Mutating a minibinder along the strands of a pentapeptide repeat protein

The starting design was a 90-residue minibinder that sat with its first and eighth strands paired against strands of its target, a pentapeptide repeat-containing protein from Actinomycetes. All structures and outcomes described here were computed, and no binding was measured.

Target sequence: MEAYDSELSQVQIEGSKLGWVNLRSSRLTDVSFIGCRFEELDLSDCTLLRVSFENCTTQSLALEQSRSQHLDLRGLNFTSIQGLGGLKGARVSEQQGLELLDVFAQHFGVEITN

Starting binder sequence: DDDESELRIILFEGDERAVVVLTISSDGAQVELRSDNDSRRQDVPLSSRVEVSVERADGSTLTATVEVDADGRGRLEIRTPNNFARIDFS

On binder strand 1, E6, R8 and I10 formed backbone hydrogen bonds with target K17, E14 and Q12, respectively. Between them, L7 rested on target I13 and L18, and I9 on target V11 and I13. On strand 8, binder F84, R86 and S90 paired with target S9, E7 and E2. Salt bridges joined binder R17 to target E14 and binder R86 to target E7. Each variant was made from the running best, initially this design, and compared with it. All mutations were in the binder.

R17K, on strand 2, was level with the starting design by the score. Arginine had formed a salt bridge with target E14, whereas the shorter lysine only grazed that residue. Keeping a positive charge nearby may have been enough to compensate. The mutation was not retained.

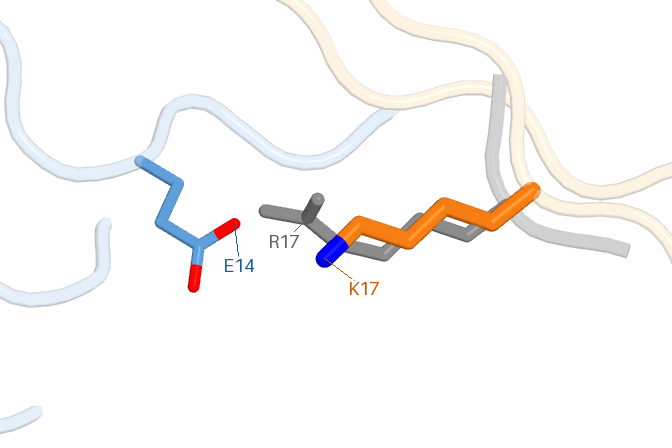
R17K is shown beside target E14, with the old side chain in gray, the new one in orange and the target in blue. Only one of the repeated predictions is pictured each time, with dashes for its possible hydrogen bonds; the text goes by what most predictions agree on, which may be fewer bonds.

F89Y, on strand 8, left the score essentially unchanged. Phenylalanine had made marginal contact with target E2, and tyrosine, with its added hydroxyl, lay against target M1. This packing at the start of the target chain brought no evident benefit, so F89 stayed.

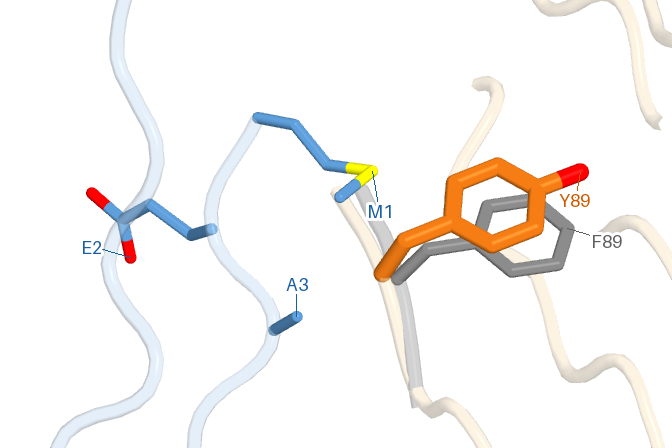
F89Y is shown with target M1, E2 and A3.

The charge reversal E6R was inferior by the score and was dropped. The glutamate on strand 1 had shared a backbone hydrogen bond with target K17, while the arginine merely brushed target S16, K17 and L18. A positive side chain close to the target lysine may have disfavored the pairing, even though the bond itself used only main-chain atoms.

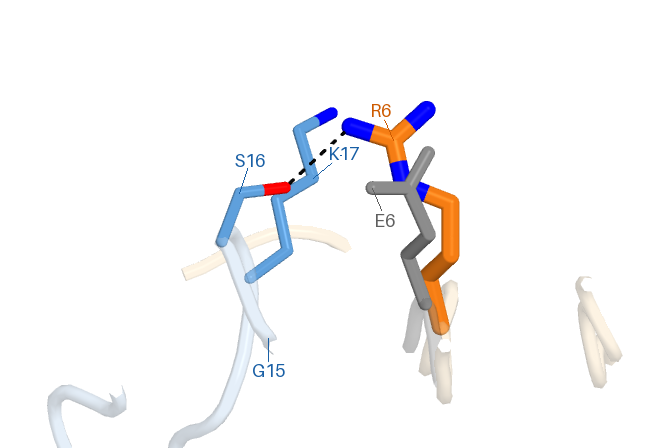
E6R is shown with target G15, S16 and K17.

D58S + D88E proved superior by the score and became the running best. Position 58 lay in a loop and had no persistent target contact with either residue. On strand 8, D88 had held its negative charge close to target D5. The longer glutamate avoided that approach and kept the backbone hydrogen bond to target S6, although binder F12 lost its packing against target Q12. Relief of repulsion is a plausible explanation, but neither mutation was tested alone.

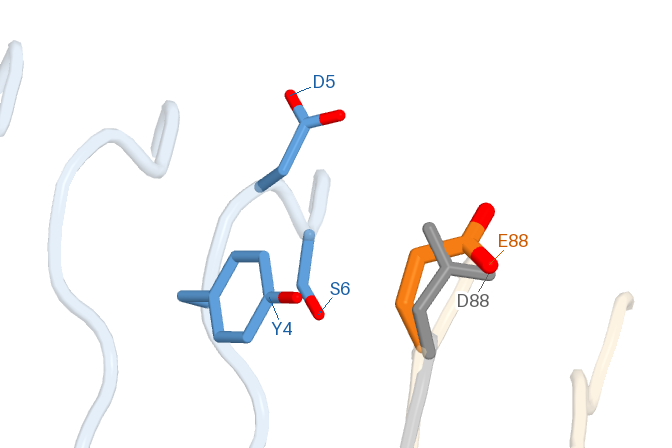
D88E is shown with target Y4, D5 and S6.

R75V, on strand 7, gave a variant inferior to the running best by the score. Neither side chain maintained contact with the target, yet binder R86 lost both its salt bridge to target E7 and its hydrogen bond to the backbone of target D5. The effect was presumably indirect, by a route the contacts did not reveal. R75 was kept.

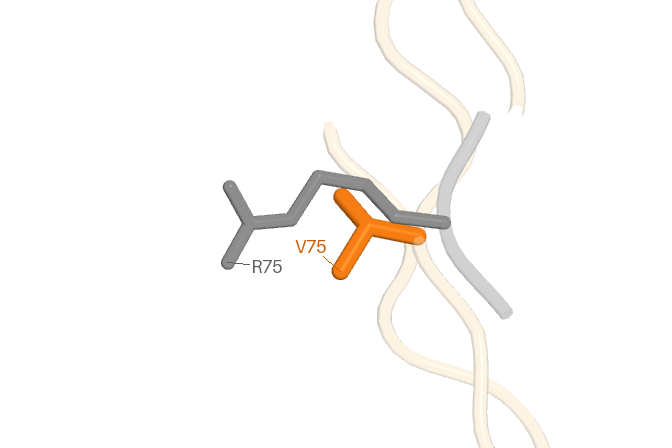
R75V is shown with no target residue close enough to be drawn.

With A85G, the design was far inferior by the score. Both residues only skimmed target E7 and L8, so the contacts did not explain the difference. Glycine makes a backbone more flexible and generally suits strands poorly, which could have destabilized strand 8 where it paired with the target. Alanine remained.

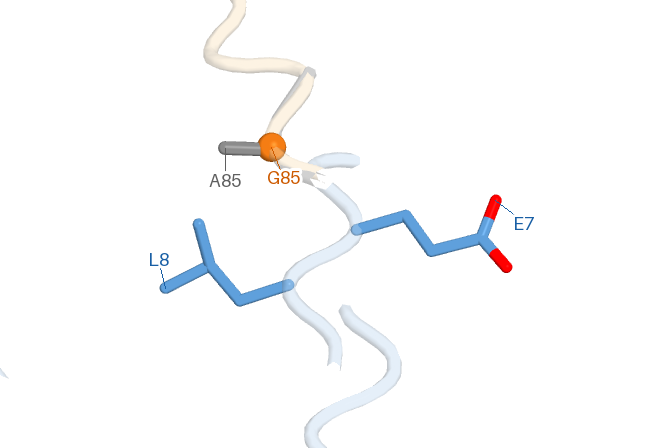
A85G is shown with target E7 and L8.

R17Q was markedly inferior by the score and was discarded. The neutral glutamine lost the salt bridge to target E14 and found no lasting contact to replace it. Since lysine had been tolerated here with little direct contact, the two variants together suggested that positive charge near target E14 mattered more than the exact geometry of the bridge.

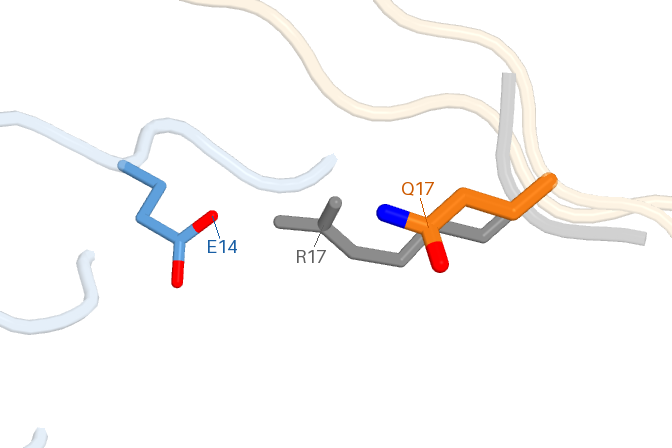
R17Q is shown with target E14.

I9V, which shortened a strand 1 side chain by one carbon, was far superior by the score. Isoleucine had packed against target V11 and I13, whereas valine only lightly touched target V11 and Q12, and the binder shifted. Binder S5 now lay against target K17 and L18 and hydrogen-bonded to the K17 backbone. In exchange, binder L7 left target I13, binder I10 left target E14, and binder R8 lost its backbone bond to target S16. The smaller side chain may have let the strands settle into a more favorable alignment.

This variant became the running best, with D58S + D88E carried along. In its pose, binder E6 paired with target S16 and binder F12 with target Q10. Strand 8 had new partners too: binder R86 formed a salt bridge with target D5, and binder E88 met target W20 and N22.

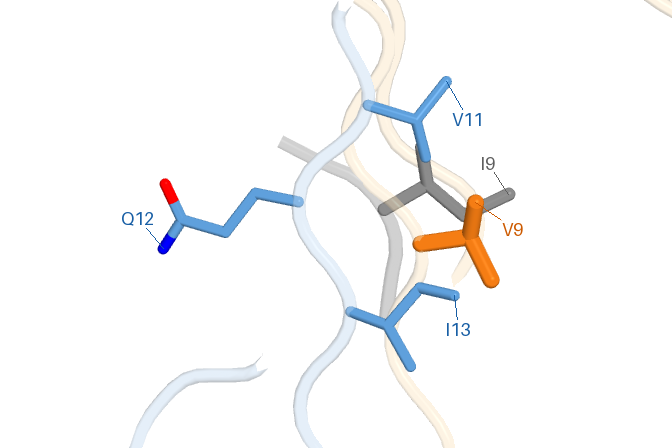
I9V is shown with target V11, Q12 and I13.

E6Q + N83W was far inferior to the new running best by the score and was rejected. Binder E6 had paired with target S16, while N83, on strand 8, had rested on target L8 and hydrogen-bonded to the backbone of target S9. The variant could not be placed reliably on the target, so its contacts were unknown. The bulky tryptophan may have fitted poorly, but the loss of charge at position 6 could also have contributed.

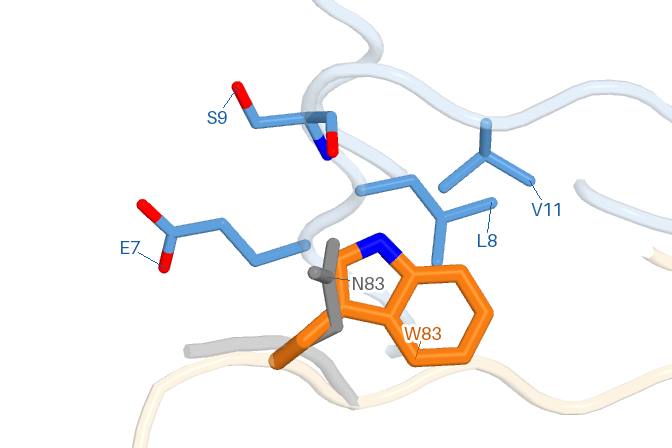
N83W is shown with target E7, L8, S9 and V11, with the variant laid onto the earlier design's pose.

For E4K + A85I, the score was about the same as for the running best. Loop position 4 made only glancing contact with target K17, whichever charge it carried. Isoleucine extended the packing of position 85 from target L8 to V11 as well, and binder F84 gained contact with target S6. However, binder L11 and N83 lost their packing on target V11 and L8, respectively, and binder R86 lost its bridge to target D5. Gains and losses may have cancelled, and the pair was not adopted.

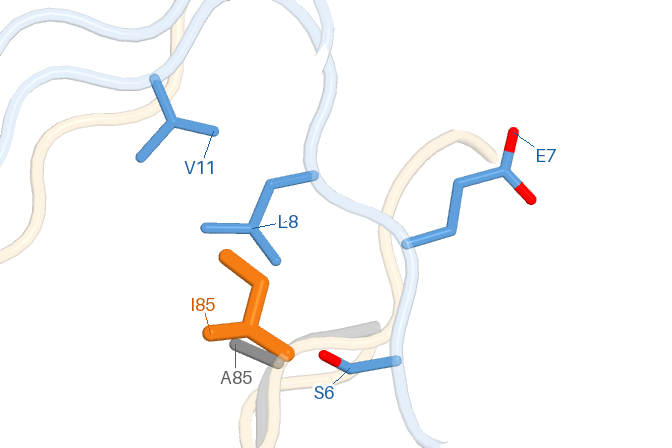
A85I is shown with target S6, E7, L8 and V11.

I10Y + N83Q came out greatly inferior by the score. Tyrosine kept the backbone pairing and packing with target Q12 and also reached target E14. Glutamine traded the asparagine's contacts with target L8 and S9 for packing on target Q10 and a hydrogen bond to its backbone. Binder F12 gained contact with target Q12, but binder S5 lost its hold on target K17 and binder E6 its pairing with target S16. The added contacts apparently did not offset this loosening of strand 1. The effects of the two mutations could not be separated, and neither was kept.

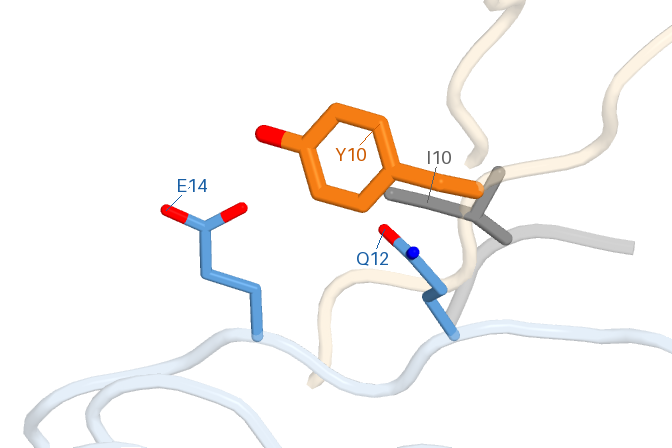
I10Y is shown with target Q12 and E14.

F12T + N83Y was inferior by the score, by a wide margin, and was set aside. Binder F12 had both paired with and packed against target Q10, and N83 had engaged target L8 and S9. No dependable pose emerged for the variant. Removing one aromatic ring, introducing the other, or both could have been responsible. Every larger replacement for N83 had fared badly, but always alongside another mutation.

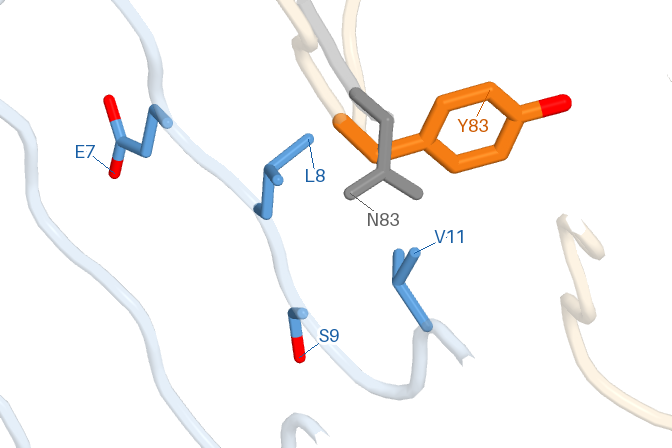
N83Y is shown with target E7, L8, S9 and V11, with the variant superimposed on the earlier design's pose.

S5G yielded a design far inferior by the score. Serine had hydrogen-bonded to the backbone of target K17 and packed against target K17 and L18, but glycine scarcely reached either. The binder moved, losing the pairings of E6 and F12 with target S16 and Q10 and the salt bridge from R8 to target E14. Binder R8 instead gained contacts with target G15 and S16, and V9 with target I13. The serine side chain probably helped fix the alignment of strand 1, and it was retained.

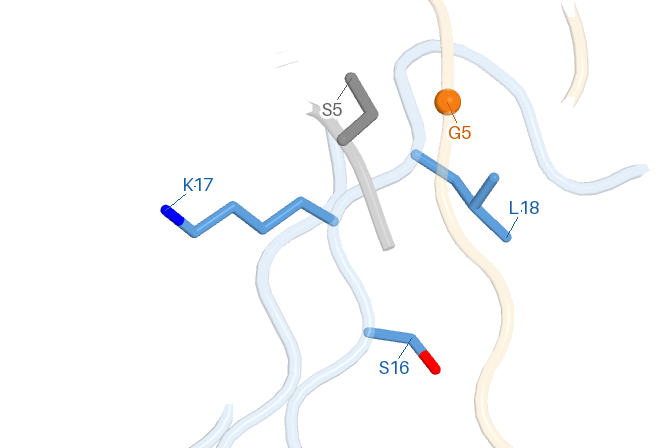
S5G is shown with target S16, K17 and L18.

E4Q + F89Y was strongly inferior by the score and was not carried forward. Position 4 lost its faint contact with target K17. Binder F89 had just touched target L18 and W20, whereas tyrosine again packed against target M1. The pose shifted, bringing binder F12 onto target Q12 but undoing the packing of S5 on target L18, the pairing of E6 with target S16 and the packing of N83 on target L8. F89Y had been neutral in the starting design and may have suited the newer pose less well, although a role for E4Q could not be excluded.

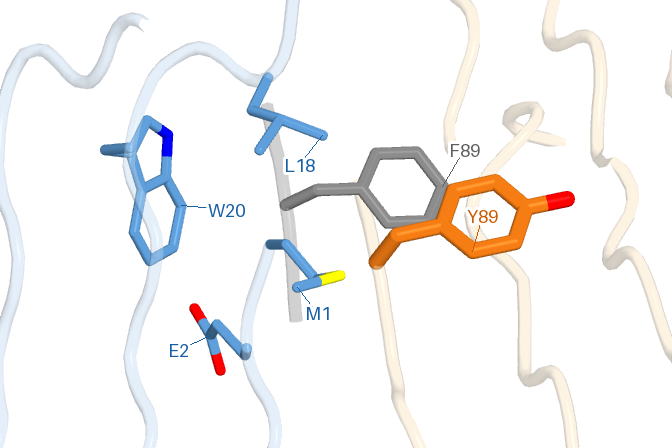
F89Y is shown with target M1, E2, L18 and W20.

R86K was neither clearly superior nor clearly inferior by the score. Lysine preserved the backbone hydrogen bond from strand 8 to target S6 and lay against target D5, though without arginine's salt bridge. The backbone bond and a nearby positive charge appeared to suffice. The running best kept R86.

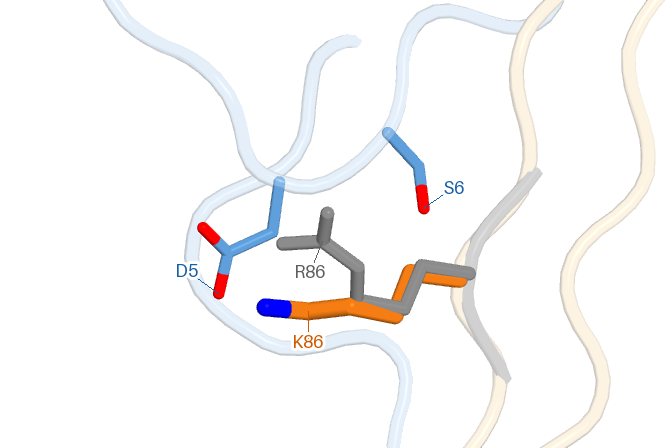
R86K is shown with target D5 and S6.

L11V, on strand 1, made the design far inferior by the score. Leucine had packed against target V11, which the shorter valine hardly reached. The binder shifted and recovered several starting contacts, with E6, L7 and R8 engaging target K17, I13 and S16, respectively, while S5 lost its contacts with target K17 and L18. The reach of leucine seemed to support the newer alignment, and L11 stayed.

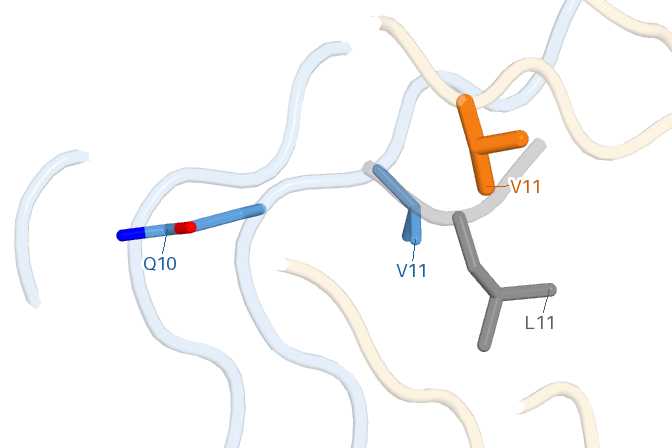
L11V is shown with target Q10 and V11.

The charge reversal E88K was markedly inferior by the score and was discarded. Glutamate had packed against target W20 and N22, pairing with the N22 backbone and making a further hydrogen bond to that residue. Lysine instead formed a salt bridge with target D5 and a backbone bond to target S6. As the pose shifted, binder E6 and L7 returned to target K17 and I13, and binder S5 lost its grip on target K17 and L18. A locally attractive charge pair may thus have drawn the binder into a less favorable arrangement overall.

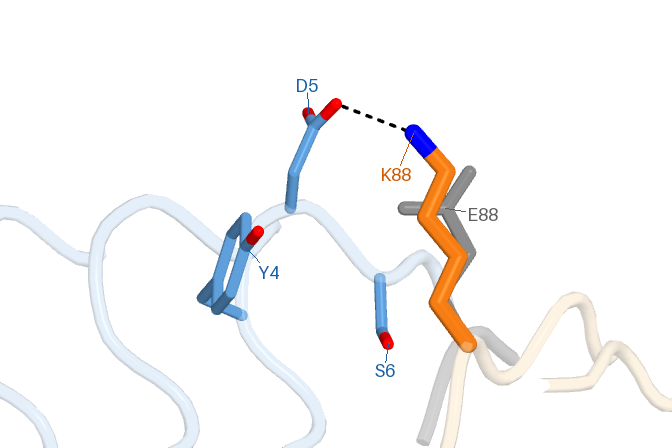
E88K is shown with target Y4, D5 and S6, with the old binder laid onto the new pose.

The overall best design carried I9V + D58S + D88E. It was far superior to the starting design by the score, and its interface was predicted with confidence.

Final binder sequence: DDDESELRVILFEGDERAVVVLTISSDGAQVELRSDNDSRRQDVPLSSRVEVSVERASGSTLTATVEVDADGRGRLEIRTPNNFARIEFS

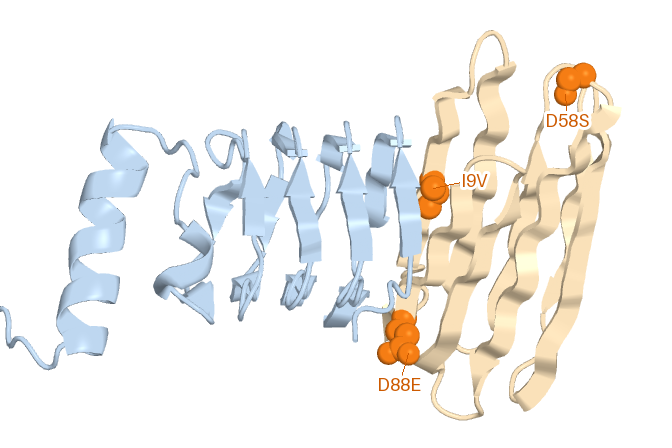
The whole final complex is shown with the target in pale blue, the binder in pale orange and the side chains that differ from the start as orange spheres.

Against this target, the predictions favored two binder strands paired with the target backbone, with side chains that appeared to set their alignment. On strand 1, binder E6, R8, I10 and F12 paired with target S16, E14, Q12 and Q10, and R8 added a salt bridge to target E14. The preferred side chains around them were a hydrogen-bonding serine at position 5, a compact valine at 9, and a leucine at 11 long enough to reach target V11. On strand 8, binder F84, R86, E88 and S90 supplied backbone bonds. Position 85 accepted alanine or isoleucine against target L8, position 86 accepted arginine or lysine beside target D5, and position 88 favored glutamate against target W20 and N22. Binder position 17 favored a positive charge, at least in the earlier pose.

The predictions argued against glycine at binder positions 5 and 85, arginine at 6, valine at 11 or 75, and lysine at 88. Larger residues at 83 were also suspect, although that evidence came only from paired mutations. In general, they favored side chains that preserved the alignment of both strands over those that gained a local contact at its expense.